Biochemist: The target is an S24 family peptidase from Sulfuriflexus.

Target sequence: MSGGCTSDVTEPFALQALGDSMEPEFEDGAIIIVDQAAPCGNGSYVVLDYQGETHFRQYVEEDGKKYMRPLNTAYETVELAEPFSVRGVVIQKYFKRKRTHYDWTTKEIAVARVTS

Starting binder: NLRPVAWFIYKDEKEAKELMELLKKKLKERGYDPANVGFMDALIRGKLRYIFYVTLDNEEEIEDVKEAYEEVVKEKEKEEENQ

Predicted structure:
């Protein structure tokens, strides 16, 4: 398929982030591009389905456990102890005419410990 | 948390902007606010792409936007056949 197609499973997709759970990195109203083909690694920003809900979070692996972590510390990190599925990895943010790229192979994202 | 966005990806910036403006016109005729239409570029797997997108309040609006887009594409194709 060349150009103009939006529902191709192998293509990235876009969503609008709402609220402040991923601040300060992702502002309310930011457009994120999510790549379904990008590998998900420790520290990746992801859109994932967990227990019937879709979340935009940082994926974290620590001490043999997996977590979805909001970047805003006012919100709680949740262990992914049950089955979940990653829709894709965020590769770009667009906000107020500024573009920020995220390396989908990782290593560009700082990963803090989950526990104090 | 997350709102759906209808989006359309092109390799050529001029083509993308032309189609975006046609889509804005169609959506305005259908009662949508053209201010909800935006434009961005992206590096997807190392390749530069141009994207116009529509932010929406509900998923029912996605189908209307896709229909409007299909009309724009068909009108553009007929214009090319007449050249």

Structural biologist: All structures and binding effects here are inferred by computation rather than measured.

Biochemist: Would I51V in the binder be a predicted gain or loss for binding?

Structural biologist: A gain, so V51 is carried forward. I51, on the binder's fourth strand, only grazes target I33, and the shorter valine makes no lasting contact. The contacts don't explain the improvement.

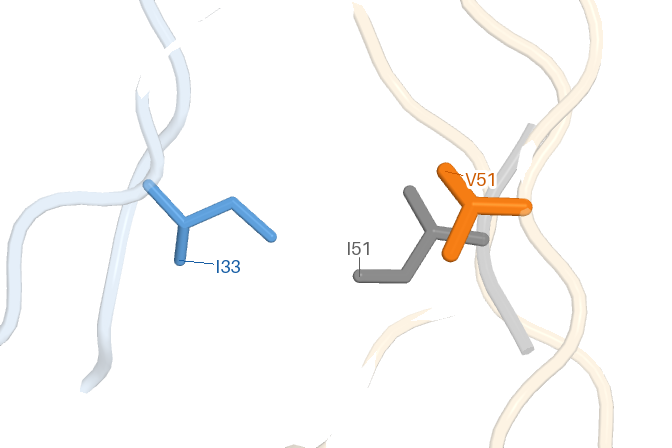
I51V beside target I33, with the old side chain gray, the new one orange and target residues blue. In every panel, a dashed line is a polar contact in that particular model; a bond that most other predictions lack is treated as absent in the text.

Biochemist: Is the E15D candidate expected to bind worse?

Structural biologist: No, about equally, and E15 stays. Neither acid engages the target from this spot in the binder's first helix, and the charge is unchanged.

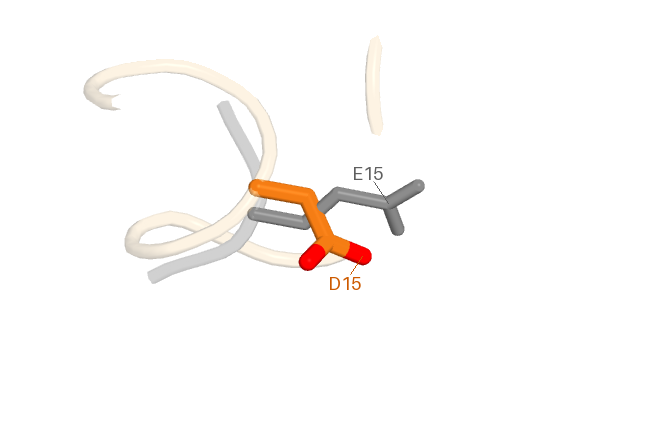
E15D, with no target residue close enough to draw.

Biochemist: Which direction does predicted affinity move with R3N/F8H/I62F?

Structural biologist: Sharply downward. On the binder's first strand, N3 keeps the backbone pairing with target Q16 and the contact with L18, but loses arginine's additional hydrogen bond and packing with Q16. H8 gives up a faint touch on target G3, and helix position 62 stays clear of the target. Any of these mutations could be responsible.

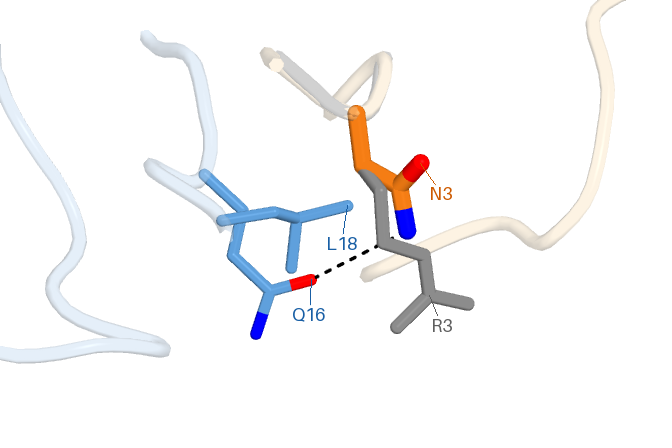
R3N with target Q16 and L18.

Biochemist: Can I order G38E without worrying about losing binding?

Structural biologist: No, predicted binding drops steeply. Neither glycine nor glutamate at this third-strand position holds a contact with the target, so the interface offers no explanation.

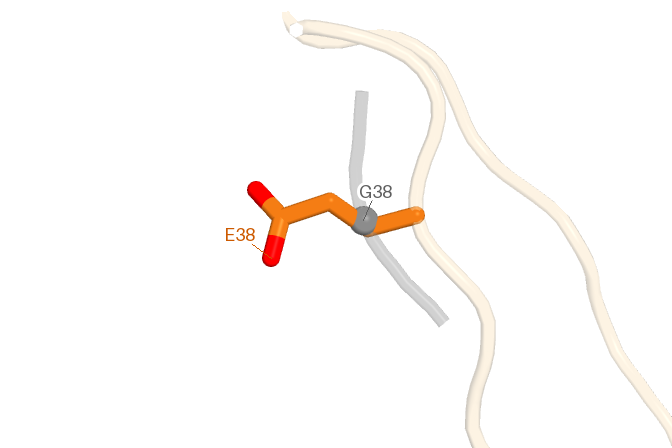
G38E, with no target residue within drawing range.

Biochemist: Does L2I/I9K/A42R come out as a gain or a loss?

Structural biologist: A large predicted loss. Binder L2 nestles against target L15, A17, V47 and F56, a hydrophobic patch. Isoleucine, which branches nearer the backbone, trades A17 and V47 for T54. K9 gains a salt bridge to target E11, and R42 hydrogen-bonds to Q92 and leans on I33, which binder M40 no longer reaches. The new polar contacts evidently aren't enough, though no single mutation can be blamed.

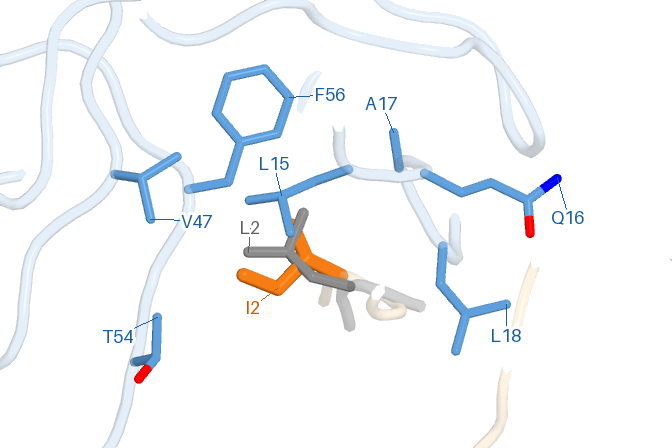
L2I among target L15, A17, V47, T54 and F56.

Biochemist: Is the L2N candidate predicted to bind worse?

Structural biologist: Yes, far worse. Asparagine loses leucine's whole hydrophobic patch, and the binder adopts a different pose. This mutation comes alone, which suggests that L2 is an anchor that a small polar amide cannot replace.

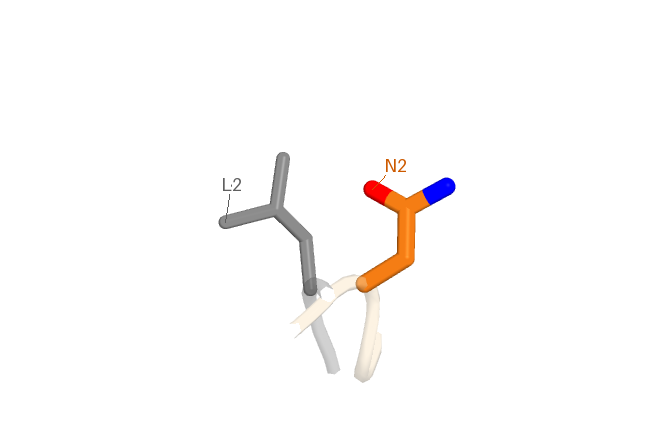
L2N, with the old binder laid onto the new pose and no target residue near enough to draw.

Biochemist: Where does the computed affinity go with R3T/W7M/A42Q?

Structural biologist: Downward. T3 preserves the hydrogen bonding to target Q16 but not the packing against it. On the second strand, W7 covers target P12, F13, A14 and I33, whereas methionine reaches only F13 and A14. Q42 merely brushes the target, and binder I44 picks up target I91. Thinner packing may matter, but the effects can't be separated.

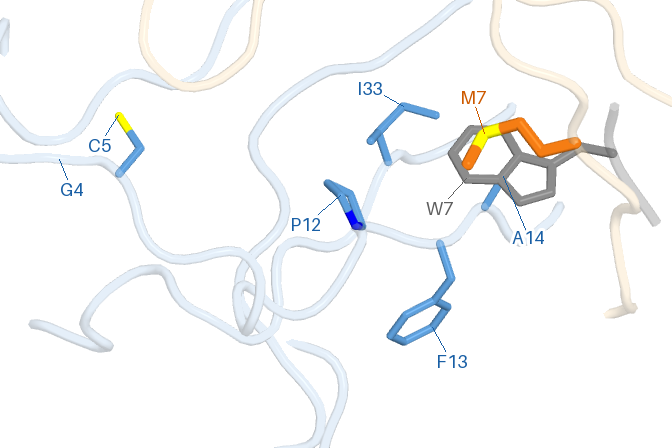
W7M with target P12, F13, A14 and I33.

Biochemist: Could I order N1G/G38E and expect to keep binding?

Structural biologist: No, the prediction is weaker binding. G1 retains the backbone hydrogen bond to target L18, which needs no side chain. E38 again finds no partner, and binder L2 slips off target A17. G38E already fared badly alone, so this says little about N1G.

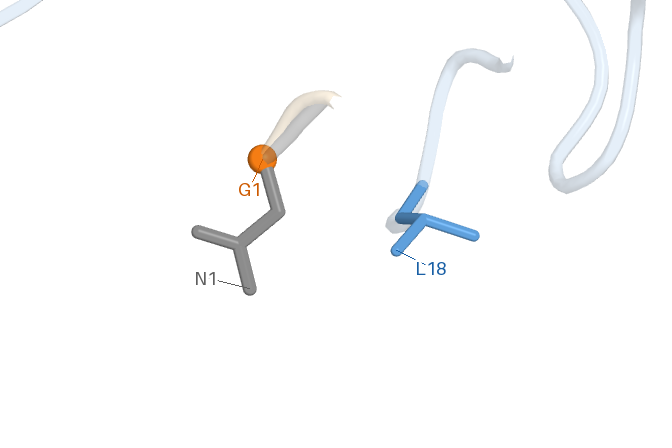
N1G next to target L18.

Biochemist: Would L2Q/D41E be a modelled gain or loss?

Structural biologist: A heavy loss, and the pose changes. Q2 leaves the hydrophobic patch. Binder D41 had a salt bridge to target R99, whereas E41 ends up against target L15. The result resembles L2N, so losing leucine might suffice, and the longer acid can't be judged separately.

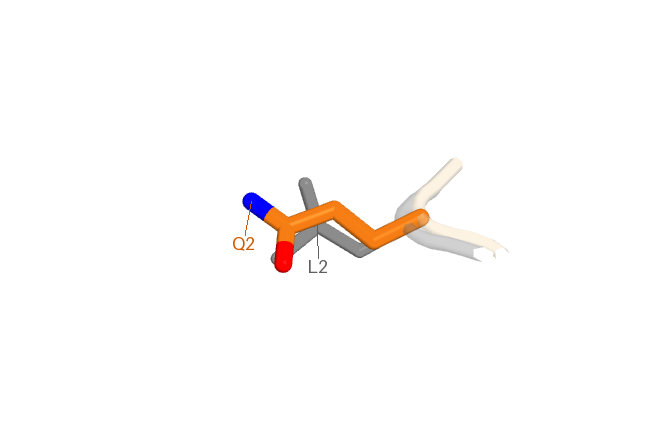
L2Q, with the old binder superimposed on the new pose and no target residue close enough to show.

Biochemist: Is L2S/L43A going to bind worse in the model?

Structural biologist: Yes, worse. Serine keeps only target L15 from leucine's patch, while A43 preserves the backbone hydrogen bond to target Q92. A small polar residue probably leaves the patch poorly covered, although trimming position 43 may also contribute.

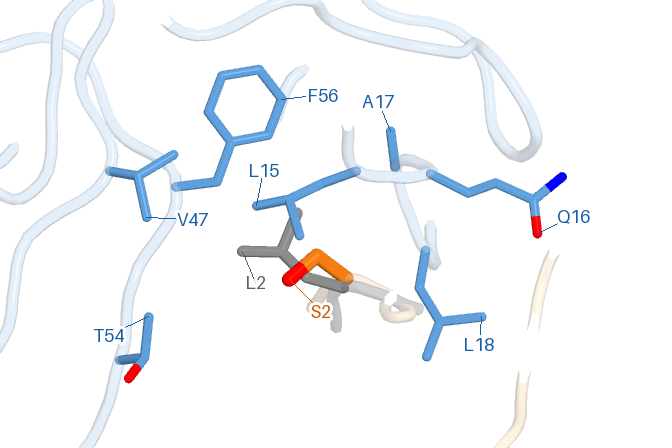
L2S facing target L15, A17, V47 and F56.

Biochemist: Which way does predicted affinity move with F8L?

Structural biologist: Downward. This second-strand residue exchanges a glancing contact with target G3 for packing against M1, and binder L2 loses target A17. Perhaps the phenylalanine helps position the neighbouring first strand, but that is an inference.

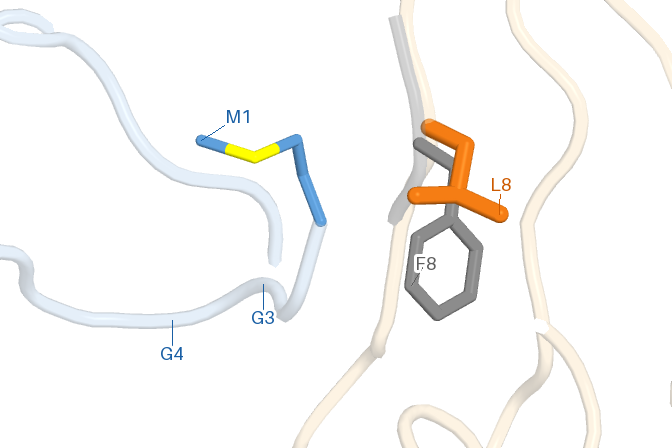
F8L near target M1, G3 and G4.

Biochemist: Can I order W7L/L43I without fearing a loss?

Structural biologist: Yes, binding is predicted to improve, and both mutations join V51 in the best design so far. L7 holds target F13 and A14 but releases P12 and I33. I43 keeps the backbone bond to Q92 and adds target H101. Binder I9 now meets P12 and I44 meets I91, while L2 loses A17 and V47, and M40 loses I31. Isoleucine suits strands, and the smaller L7 may let its neighbours settle closer, but neither mutation is tested alone.

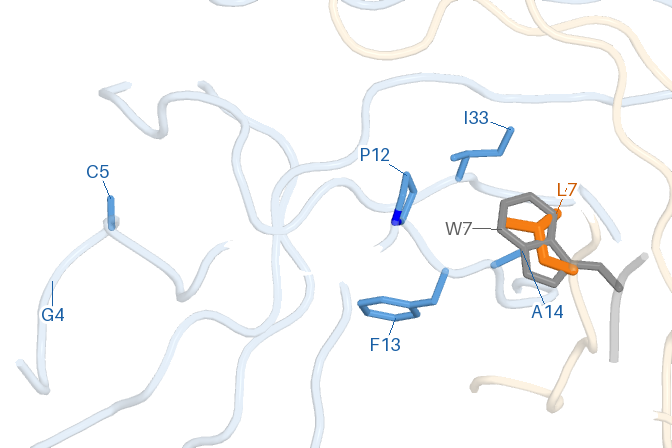
W7L alongside target P12, F13, A14 and I33.

Biochemist: On this new background, is G38E a predicted gain or loss?

Structural biologist: Neither one, so it isn't adopted here. E38 still has no stable partner. Binder R3 stops packing against target Q16, and F39 loses its backbone bond to target Y94. The earlier penalty apparently depends on the surrounding sequence, for reasons the contacts don't reveal.

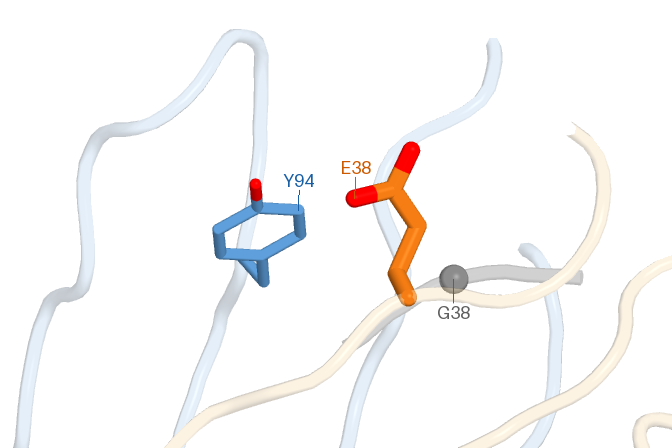
G38E near target Y94.

Biochemist: Should the L2Q/Y53F candidate bind worse?

Structural biologist: Yes, much worse by prediction. Q2 touches target L15 but loses F56. F53 lies against target I31 and Y94 just as the tyrosine did, and binder F39 loses its backbone bond to Y94. Given L2N, I suspect the polar residue at position 2, though the missing hydroxyl isn't cleared.

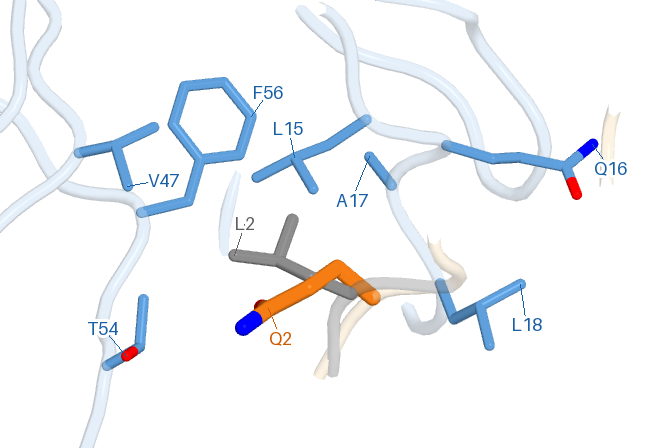
L2Q with target L15, A17, V47 and F56.

Biochemist: Which direction does expected affinity take with K17R/G38E/M40A?

Structural biologist: Upward, and all three are kept. R17, in the first helix, is away from the interface, and E38 just skims target R97. A40 gives up methionine's contact with target I33 but stays against Y94. The backbone bond to Y94 passes from binder F39 to D41, and R3 stops packing against target Q16. A smaller residue at 40 may let the third strand sit differently, but the credit belongs to the set.

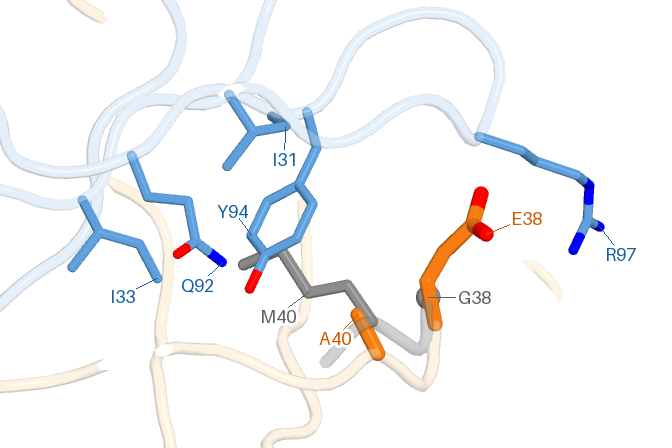
M40A and G38E with target I31, I33, Q92, Y94 and R97.

Biochemist: Is V65A safe to order as far as binding goes?

Structural biologist: Yes, predicted binding improves, and A65 is retained. Neither residue contacts the target from the binder's second helix, and binder R3 even loses a hydrogen bond to target Q16. Alanine favors helices more than valine does, so the benefit may lie within the binder's fold.

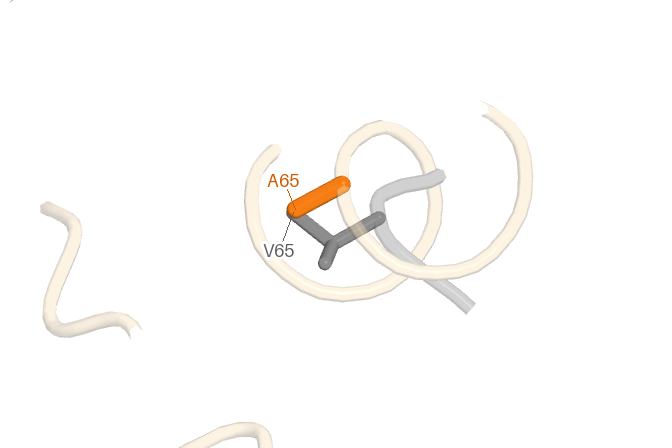
V65A, with no target residue nearby to draw.

Biochemist: Would L2I/V5L be a computed gain or loss?

Structural biologist: A loss. In the best design so far, L2 again reaches target L15, A17, V47 and F56, while isoleucine manages only L15 and F56. L5, in a loop, keeps valine's contacts with target A14, L15 and Q16 and adds I31. Binder R3 regains its hydrogen bond to Q16, but L7 loses target I33 and Y53 loses Y94. Isoleucine may fit the patch less well, or the bulkier L5 may displace its neighbours.

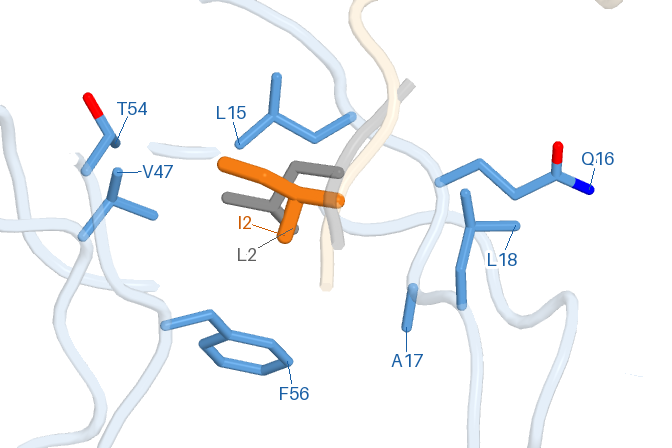
L2I against target L15, A17, V47 and F56.

Biochemist: Which design comes out best overall?

Structural biologist: The one carrying W7L/K17R/G38E/M40A/L43I/I51V/V65A. It is predicted to bind far better than the start, with a confidently modelled interface.

Final binder: NLRPVALFIYKDEKEARELMELLKKKLKERGYDPANVEFADAIIRGKLRYVFYVTLDNEEEIEDAKEAYEEVVKEKEKEEENQ

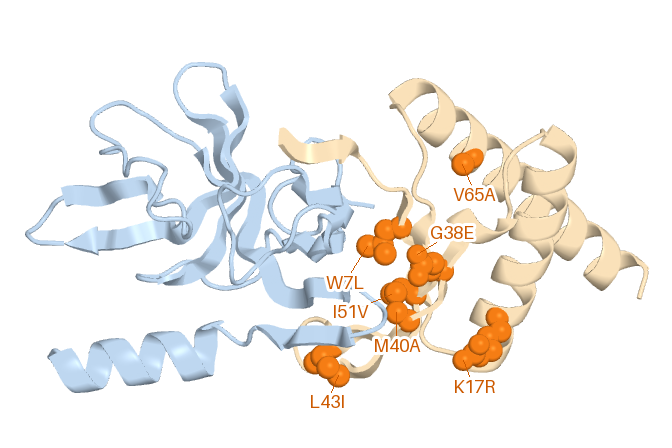
The final complex, with the target pale blue, the binder pale orange and side chains that differ from the start as orange spheres.

Biochemist: So what does this target want from a binder?

Structural biologist: The predictions favor backbone pairing supported by hydrophobic side chains. Binder N1, R3 and V5 hydrogen-bond through their backbones to target L18, Q16 and A14. Leucine at position 2 covers target L15, A17, V47 and F56. Medium-sized aliphatic residues continue the surface, with L7 against target F13, A14 and I33, and I9 and I44 against P12.

Along the binder's third strand, the favored combination has a small A40 against target Y94, A42 against Q92 and a branched I43 against H101. The acidic D41 pairs with target R99 and bonds through its backbone to Q92 and Y94. The basic R45 pairs with target D35, and the aromatic Y53 covers I31 and Y94. Several of these positions never vary alone, or at all, so their preferences are tentative.

Above all, the predictions argue against polar residues at position 2, and isoleucine there appears only in losing combinations. They also favor keeping F8 and treating E38 as dependent on context. Extra salt bridges or bulk are no guarantee of improvement, since smaller residues at 51 and 65 improve predicted binding without contacting the target themselves.